Engineer: The target is a DUF503 domain-containing protein from an Acidimicrobiia bacterium, and the binder is a nanobody. Both chains are numbered sequentially from their first residue, not by an antibody scheme. Here are the two sequences.

Target: MDARALEVGLRLSNVHSLKAKRSVVRHVITDLHKAFPHIGIAEVDHQDQWQRATLGLALVAQRPGMLDRVTQEITRFLDRRPDVELLSIAAAYLDPEA
Starting binder: QVQLQESGGGLVQAGGSLRLSCAASERISSLIIMGWFRQGPGKEREFAAAISLPGDRTYYADSVKGRFTISRDNDKNTVYLQMNSLKPDDTAVYYCAASHTVYFLGRNRPENYDYWGQGTQVTVSS

Folding the sequences together gives this model.
């Protein structure tokens, strides 16, 4: 088993309230779940900022190459959206023997 | 700890070409960004090129645009820098650098890279 955590830093376009931010983030998370039904997703930072969101993603696969492919597909999926801008991506590989 | 090892440096005449390689000790897709910096005689280390996994984006310093091409081969855990139309001003030690984090607006800053190779010398004679 191989696992990976991602932290994805986002800038939100045309958001002028926390209510509007919550709606955009909810739609992004919903769309991610539809496209990647087996990943864990949560907003993990910047909850009090209108134009920022940080998503935590948890990926599990049978092989390391599948983690790499899914990571690339997720980042392309987010990069193509007009409502968010990718600012940063951090990855951590989970080693259960550590 | 990620280990990076550069190769492919050497002596070349102006106008010539070299291809640098950087082999990583772990899968390069877990290194969200990999790139090349260079340090010429008496100069500070400067950005040359980078490639990030998200969207397969490539970035170049203005001084090398159109002459250098960065690429990656995930199966070989290797990043390449193809350097064409080399000039004496390209003479430098070339360092491979990598990180598990990419900052898309700060990708040319050495402090945003966590792992560094020991460097490979490129010398371009006139």
């Amino acid at each position: 088993m191989d696992a990976r955590a991602l932290e994805v830093g986002l800038r939100l376009s045309n958001v002028h309230s926390l209510k509007a931010k919550r709606s955009v983030v909810r739609h992004v998370i919903t769309d991610l779940h539809k496209a990647f039904p087996h990943i864990g997703i949560a907003e993990v930072d910047h909850q009090d900022q209108w134009q920022r969101a940080t998503l935590g993603l948890a990926l599990v696969a049978q092989r390391p190459g599948m983690l790499d492919r899914v990571t690339q597909e997720i980042t392309r999926f987010l990069d193509r959206r007009p409502d968010v801008e990718l600012l940063s991506i951090a990855a951590a590989y989970l080693d259960p023997e550590a | 700890q990620v280990q990076l090892q550069e190769s492919g440096g050497g002596l070349v005449q102006a106008g010539g070409s070299l291809r640098l390689s950087c082999a990583a000790s772990e899968r390069i897709s877990s290194l969200i960004i990999m790139g090349w910096f260079r340090q010429g005689p008496g100069k500070e280390r400067e950005f040359a090129a980078a490639i990030s996994l998200p969207g397969d984006r490539t970035y170049y310093a203005d001084s090398v645009k159109g002459r250098f091409t960065i690429s990656r081969d995930n199966d070989k855990n290797t990043v390449y820098l193809q350097m064409n139309s080399l000039k004496p001003d390209d003479t430098a030690v070339y360092y491979c650098a990598a990180s598990h984090t990419v900052y898309f607006l700060g990708r040319n800053r050495p402090e945003n890279y966590d792992y560094w190779g020991q460097g490979t010398q490129v010398t371009v004679s006139s």

How does the starting design sit?

Analyst: In the model, the binder's CDR3 lies against a target strand. His100, Val102 and Phe104 make backbone-to-backbone hydrogen bonds with the target's Ala91, Ile89 and Leu87, and Phe104 also rests its ring on Leu86, Leu87, Ser88 and Ile89. CDR1 and CDR2 reach the target's helices: Arg27 forms a salt bridge with Asp68, Ser29 hydrogen-bonds to Asp68, and Arg57 forms a salt bridge with Asp79. Every structure and every binding outcome we discuss is calculated, not measured. This design is the first template, meaning the best design so far.

Engineer: What happens to binding if we go with three mutations together: serine 29 to glutamate, glycine 55 to glutamine and threonine 101 to leucine?

Analyst: Binding is predicted to get much weaker, so the template stays. Ser29 hydrogen-bonds to the target's Asp68, Gly55 grazes Thr75 and Arg76, and Thr101 sits on Ala90. The mutant has no reliable modelled placement, so its new contacts can't be read. Glutamate beside Asp68 would set two negative charges together, which may contribute, but the three mutations can't be separated.

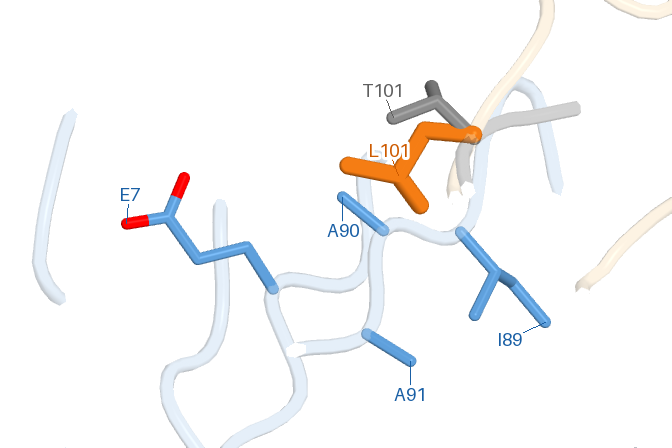
Threonine 101 to leucine, laid onto the earlier design's pose, near the target's Ile89, Ala90 and Ala91; old side chain gray, new one orange, target residues blue. Throughout, dashed lines are the polar contacts of just the one model drawn; only those that persist from model to model count as bonds in the text.

Engineer: When comparing with the template, has the phenylalanine 104 to leucine version improved binding to the target?

Analyst: No, binding is predicted to decline sharply, and the template is unchanged. Phe104 covers the target's Leu86, Leu87, Ser88 and Ile89. With leucine, the model can't settle on a dependable pose. This is a single mutation, so the loss belongs to it; probably the smaller, non-aromatic side chain fills that greasy surface less well.

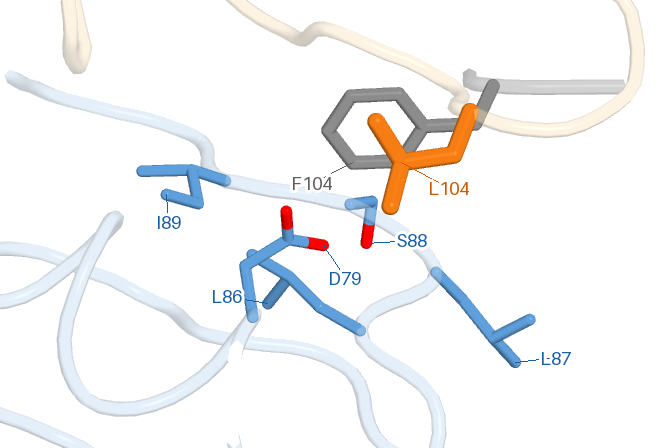
Phenylalanine 104 to leucine, beside the target's Leu86, Leu87, Ser88 and Ile89.

Engineer: What happens to binding when the binder carries serine 29 to aspartate, threonine 101 to serine and phenylalanine 104 to leucine?

Analyst: Binding probably deteriorates, again by a wide margin, and we keep the template. Its Ser29 bonds to the target's Asp68, Thr101 touches Ala90, and Phe104 covers residues 86 to 89. No trustworthy interface emerges for the mutant. Leucine 104 is already predicted to be costly alone, so it likely accounts for much of this; the other two mutations remain unresolved.

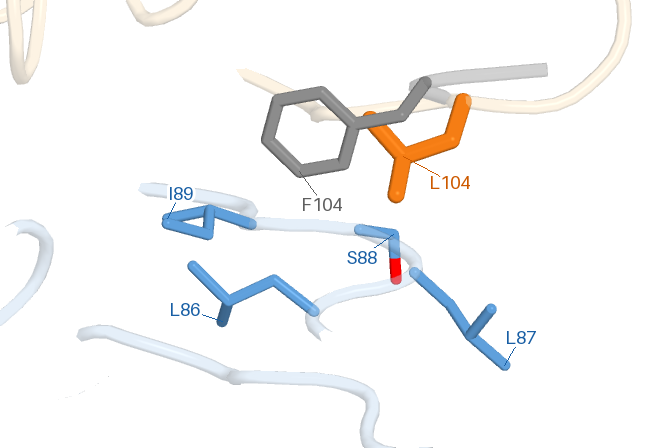
Phenylalanine 104 to leucine, laid onto the earlier design's pose, beside the target's Leu86, Leu87, Ser88 and Ile89.

Engineer: What if we go with serine 29 to aspartate, leucine 53 to lysine and glycine 55 to lysine?

Analyst: Binding is predicted to get much weaker, and the template holds. Leu53 only brushes the target's Thr71 and Gln72, Gly55 only brushes Thr75 and Arg76, while Ser29 has its hydrogen bond to Asp68. The mutant's pose is too uncertain to interpret. Lysine 55 would bring a positive charge near Arg76, a possible source of repulsion, though no single mutation can be blamed.

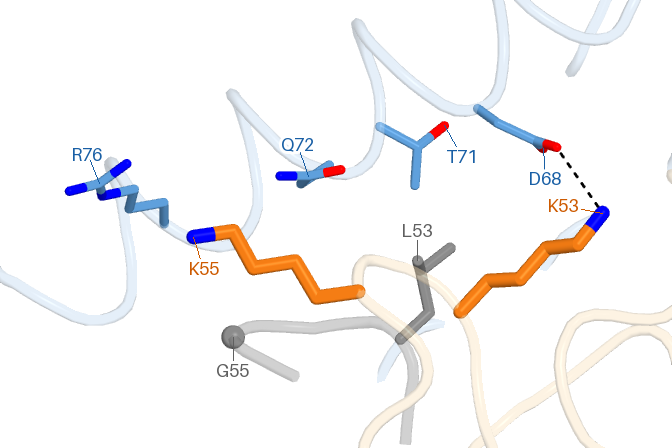
Leucine 53 to lysine and glycine 55 to lysine, near the target's Asp68, Thr71, Gln72 and Arg76.

Engineer: Compared with the template, has the version with serine 29 to asparagine, valine 102 to threonine and phenylalanine 104 to tryptophan improved binding?

Analyst: No, a large decline is predicted, and the template carries on. Val102 pairs with the target's Ile89 through its backbone and touches it with its side chain; Phe104 spans residues 86 to 89; Ser29 bonds to Asp68. The mutant's contacts can't be modelled with confidence. Tryptophan keeps an aromatic ring but is bulkier than phenylalanine, which may matter, yet the mutations are not isolated.

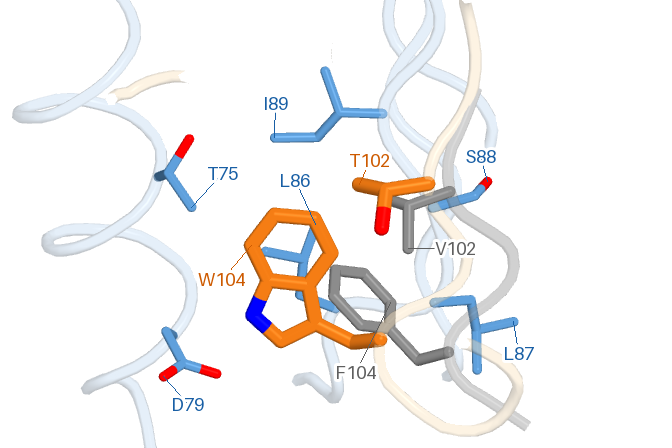
Phenylalanine 104 to tryptophan and valine 102 to threonine, near the target's Leu86, Leu87, Ser88 and Ile89.

Engineer: What happens to binding when the binder carries isoleucine 32 to phenylalanine, histidine 100 to tyrosine and leucine 105 to arginine?

Analyst: Binding probably improves, and this mutant becomes the new template. Ile32 touches the target's Ile89 and Ala91; Phe32 reaches Arg4, Leu6, Thr71, Ile89, Ala90 and Ala91. Tyr100 keeps the backbone bond to Ala91. Leu105 has no steady contact, whereas Arg105 forms a salt bridge with Glu85, a sensible match of opposite charges. The gain belongs to the group, not to any one member.

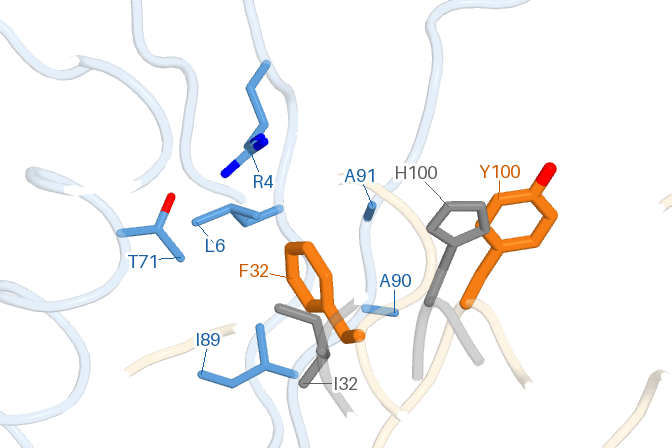
Isoleucine 32 to phenylalanine and histidine 100 to tyrosine, near the target's Arg4, Leu6, Thr71, Ile89, Ala90 and Ala91.

Engineer: From that template, what happens if we go with phenylalanine 32 to serine, valine 102 to leucine and phenylalanine 104 to isoleucine?

Analyst: Binding is predicted to get weaker, so the template stays. Ser32 gives up Phe32's broad apolar contact for side-chain hydrogen bonds to the backbone of the target's Ile89 and Ala91. Leu102 keeps its backbone bond to Ile89 but not the side-chain contact. Ile104 touches Leu86 and Leu87, no longer Ser88 or Ile89, and the binder's Pro54 loses Thr75 and Ile89. Less buried greasy surface is a likely shared cause.

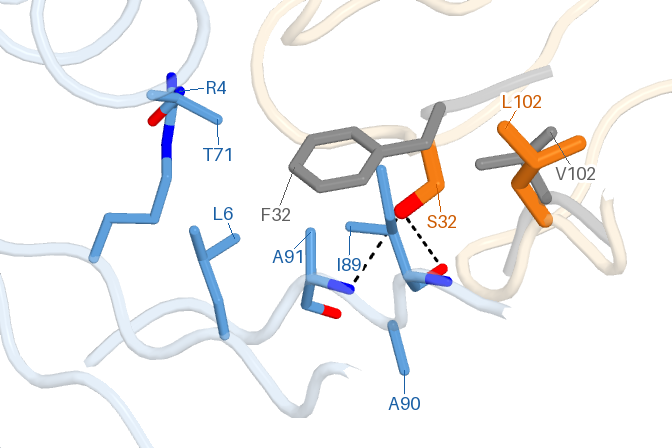
Phenylalanine 32 to serine and valine 102 to leucine, near the target's Leu6, Thr71, Ile89, Ala90 and Ala91.

Engineer: When comparing with the template, has the threonine 101 to isoleucine version improved binding?

Analyst: No, binding is predicted to be on a par, and the template is kept. Thr101 rests on the target's Ala90; Ile101 touches Ala90 and also Ser88. Meanwhile the binder's Phe32 loses its contact with Arg4. The extra contact and the lost one may roughly offset each other.

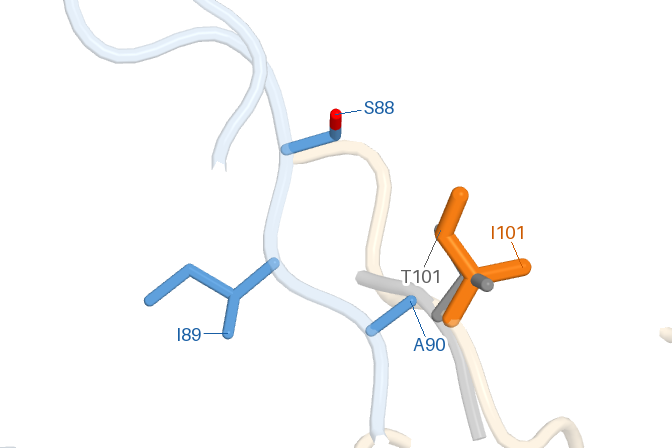
Threonine 101 to isoleucine, beside the target's Ser88, Ile89 and Ala90.

Engineer: What happens to binding when the binder carries tyrosine 100 to asparagine, valine 102 to isoleucine and phenylalanine 104 to threonine?

Analyst: Binding probably deteriorates badly, and the template remains. All three template residues make backbone hydrogen bonds to the target's strand, at Ala91, Ile89 and Leu87, and Phe104 adds its ring against Leu86, Ser88 and Ile89. The mutant yields no pose worth reading. Threonine 104 is small and partly polar on an apolar surface, a plausible contributor among three.

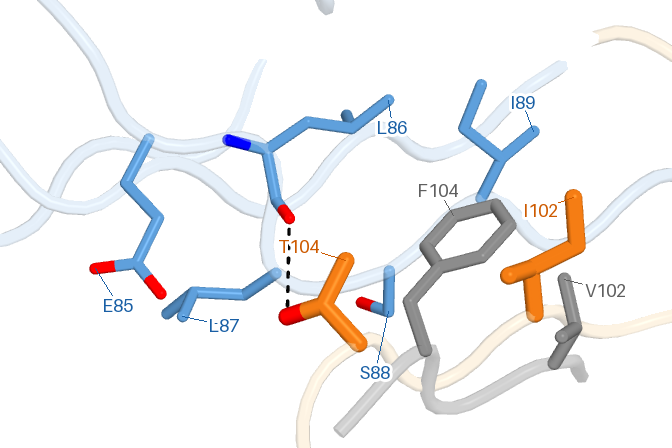
Phenylalanine 104 to threonine and valine 102 to isoleucine, near the target's Glu85, Leu86, Leu87, Ser88 and Ile89.

Engineer: What happens if we go with tyrosine 100 to leucine alone?

Analyst: Binding is predicted to get much weaker, and we stay with the template. Tyr100's listed contact is a backbone bond to the target's Ala91, which doesn't by itself explain why the side chain matters so much. The mutant's placement is unreliable. One inference is that an aromatic side chain is useful here, and leucine lacks one.

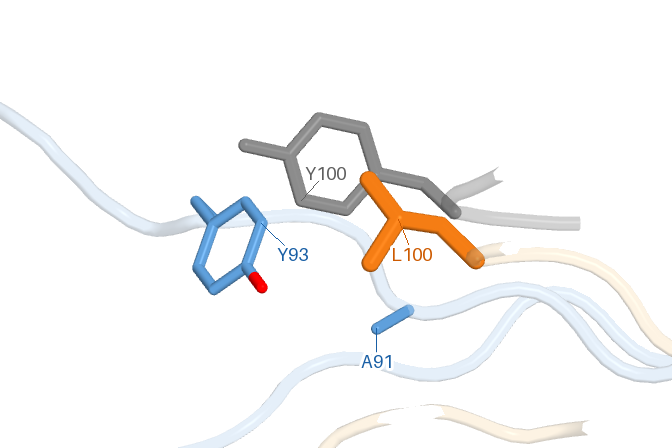
Tyrosine 100 to leucine, near the target's Ala91 and Tyr93.

Engineer: Compared with the template, has the valine 102 to phenylalanine version improved binding?

Analyst: No, binding is predicted to decline, though less drastically, and the template stands. Both Val102 and Phe102 hydrogen-bond through the backbone to the target's Ile89 and rest against its side chain. The contacts are the same, so they don't explain the loss.

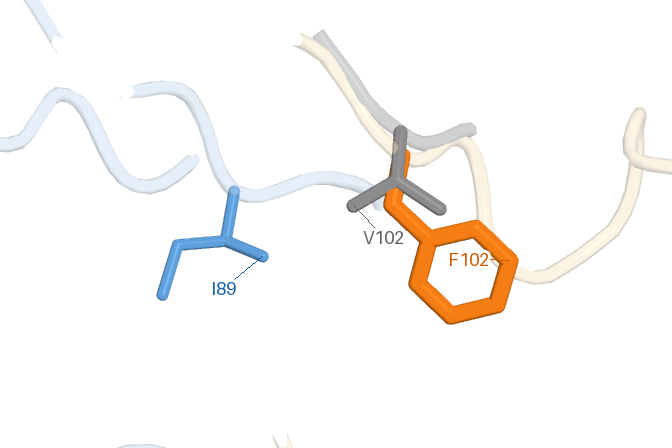
Valine 102 to phenylalanine, beside the target's Ile89.

Engineer: What happens to binding when the binder carries proline 54 to glutamine?

Analyst: Binding probably deteriorates strongly, so the template is retained. Pro54 lies against the target's Thr71, Thr75 and Ile89. With glutamine, the model finds no dependable arrangement. Replacing a compact apolar residue with a longer polar one is a likely reason.

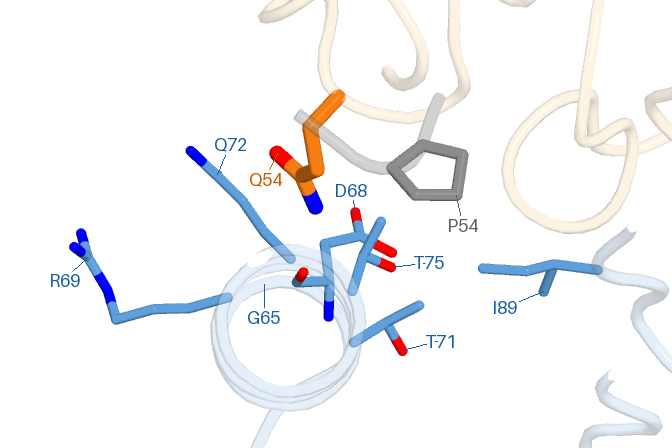
Proline 54 to glutamine, laid onto the earlier design's pose, near the target's Asp68, Thr71, Gln72, Thr75 and Ile89.

Engineer: What happens if we go with arginine 107 to threonine?

Analyst: Binding is predicted to improve, and this mutant becomes the template. Neither Arg107 nor Thr107 makes a steady contact with the target, so the interface gives no explanation for the gain.

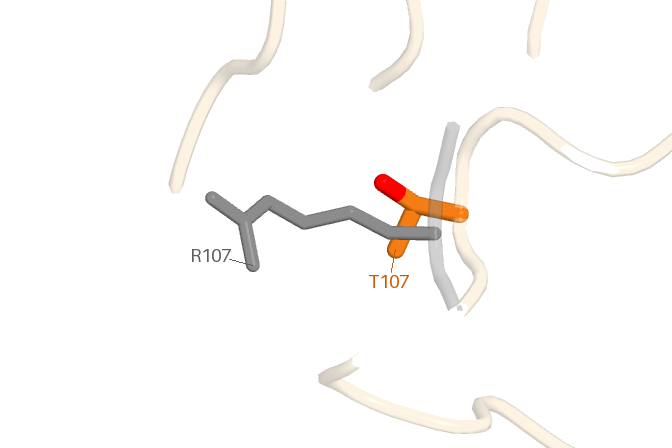
Arginine 107 to threonine, with no target residue close enough to be drawn.

Engineer: When comparing with this template, has the threonine 101 to tyrosine version improved binding?

Analyst: No, binding is predicted to decline, and the template is unchanged. Tyr101 touches the target's Ser88 as well as Ala90, but the binder's Tyr103 shifts from Ser88 to Leu87. Tyrosine's size may be disturbing its neighbor, so an added contact doesn't guarantee a gain.

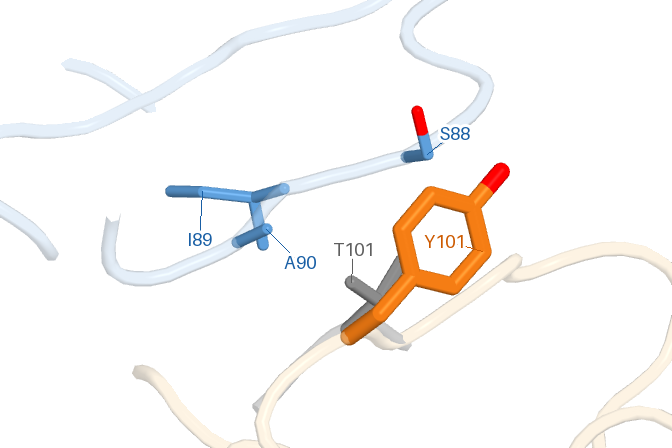
Threonine 101 to tyrosine, beside the target's Ser88, Ile89 and Ala90.

Engineer: What happens to binding when the binder carries phenylalanine 32 to isoleucine, valine 102 to threonine and arginine 105 to histidine?

Analyst: Binding probably deteriorates, and the template stays. Phe32 touches the target's Leu6, Thr71, Ile89 and Ala91; Ile32 keeps only Ala91, perhaps because it is smaller. Thr102 retains the backbone bond to Ile89. His105 has a hydrogen bond to Glu85 in place of Arg105's salt bridge, and the binder's Leu53 gains contact with Asp68. The shares of blame are unknown.

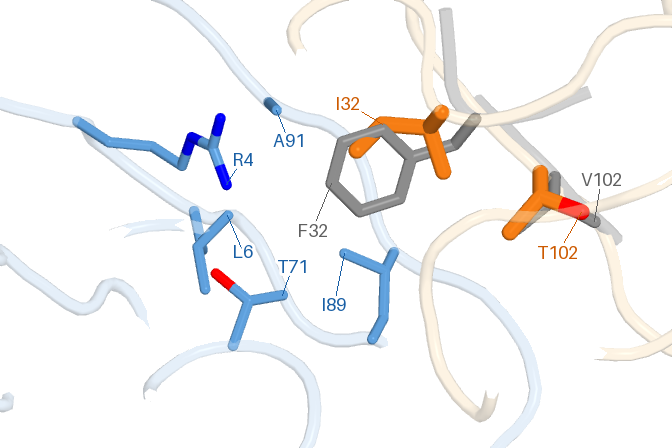
Phenylalanine 32 to isoleucine and valine 102 to threonine, near the target's Arg4, Leu6, Thr71, Ile89 and Ala91.

Engineer: What happens if we go with threonine 101 to tryptophan?

Analyst: Binding is predicted to get much weaker, so the template is kept. Thr101 makes a small contact with the target's Ala90, while the tryptophan mutant has no pose we can trust. Tryptophan is far larger than threonine, and its bulk is the likely problem.

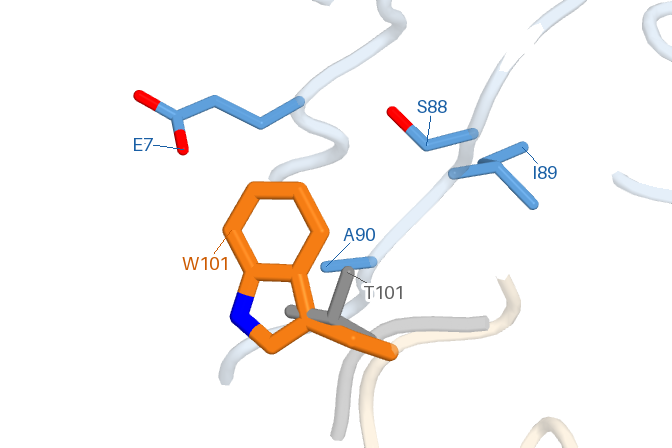
Threonine 101 to tryptophan, near the target's Glu7, Ser88, Ile89 and Ala90.

Engineer: Compared with the template, has the glycine 55 to leucine version improved binding?

Analyst: Yes, a large improvement is predicted, and this mutant becomes the template. Gly55 merely skims the target's Gln72, whereas Leu55 lies against Thr75, Arg76 and Asp79. Glycine has no side chain to offer, so the added apolar surface is a likely reason. The binder's Arg27 also ends up near the target's Arg4, a like-charge pairing that doesn't outweigh the predicted gain.

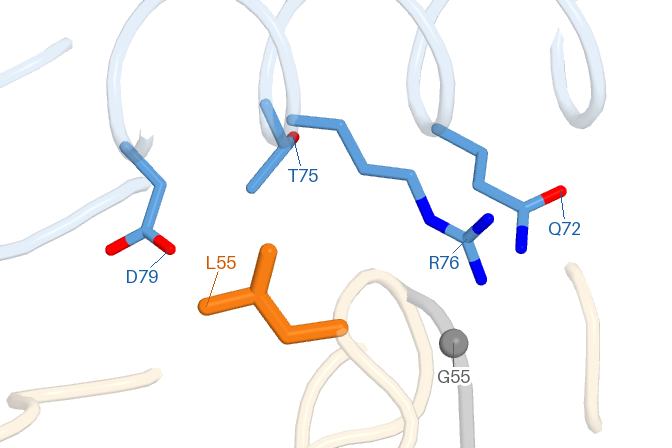
Glycine 55 to leucine, near the target's Gln72, Thr75, Arg76 and Asp79.

Engineer: What happens to binding when the binder carries phenylalanine 32 to tyrosine?

Analyst: Binding probably deteriorates, and the template remains. Tyr32 still touches the target's Leu6, Ile89 and Ala91, and gains Ala90 but loses Thr71. The binder's Arg27 moves out of its like-charge closeness to Arg4, yet also loses contact with Pro64. Tyrosine's added polar hydroxyl may suit this mostly apolar pocket poorly.

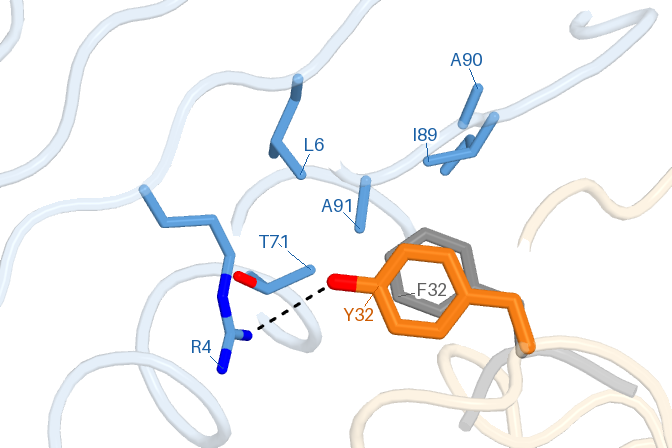
Phenylalanine 32 to tyrosine, near the target's Arg4, Leu6, Thr71, Ile89, Ala90 and Ala91.

Engineer: Which design stands at the end?

Analyst: The template with leucine 55. It carries five mutations from the start: isoleucine 32 to phenylalanine, glycine 55 to leucine, histidine 100 to tyrosine, leucine 105 to arginine and arginine 107 to threonine. Its predicted binding is far better than the starting design's, and its modelled interface is confident.

Final binder: QVQLQESGGGLVQAGGSLRLSCAASERISSLFIMGWFRQGPGKEREFAAAISLPLDRTYYADSVKGRFTISRDNDKNTVYLQMNSLKPDDTAVYYCAASYTVYFRGTNRPENYDYWGQGTQVTVSS

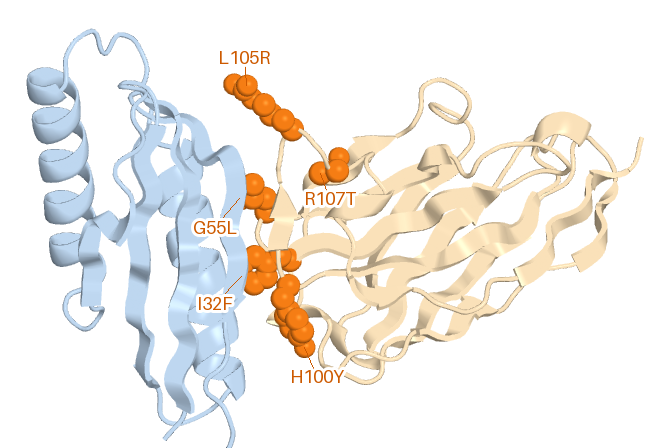
The whole final complex, target pale blue and binder pale orange, with the side chains that differ from the start as orange spheres.

Engineer: So what does this target want from a binder?

Analyst: The predictions favor a CDR3 that pairs with the target's strand through residues 100, 102 and 104. Position 104 wants phenylalanine: leucine alone is costly, and tryptophan, isoleucine and threonine appear only in weaker groups. Position 100 favors tyrosine over leucine. Position 102 favors valine over phenylalanine; its other replacements were never tested alone. At 101, threonine or isoleucine serves equally well, while tyrosine and especially tryptophan should be avoided.

Around the target's helices, the predictions favor apolar side chains: phenylalanine at 32 rather than tyrosine, proline at 54 rather than glutamine, and leucine at 55 rather than glycine. Glutamine and lysine at 55 occur only in losing groups, so their own effects are open.

Charge should match. Arginine 105 meets the target's Glu85, though it arrived with two other mutations. Arginines 27 and 57 meet Asp68 and Asp79 but were never varied. Serine 29 is a cautious choice beside Asp68, since its replacements all came in losing groups. Threonine 107 is favored too, for reasons the contacts don't reveal.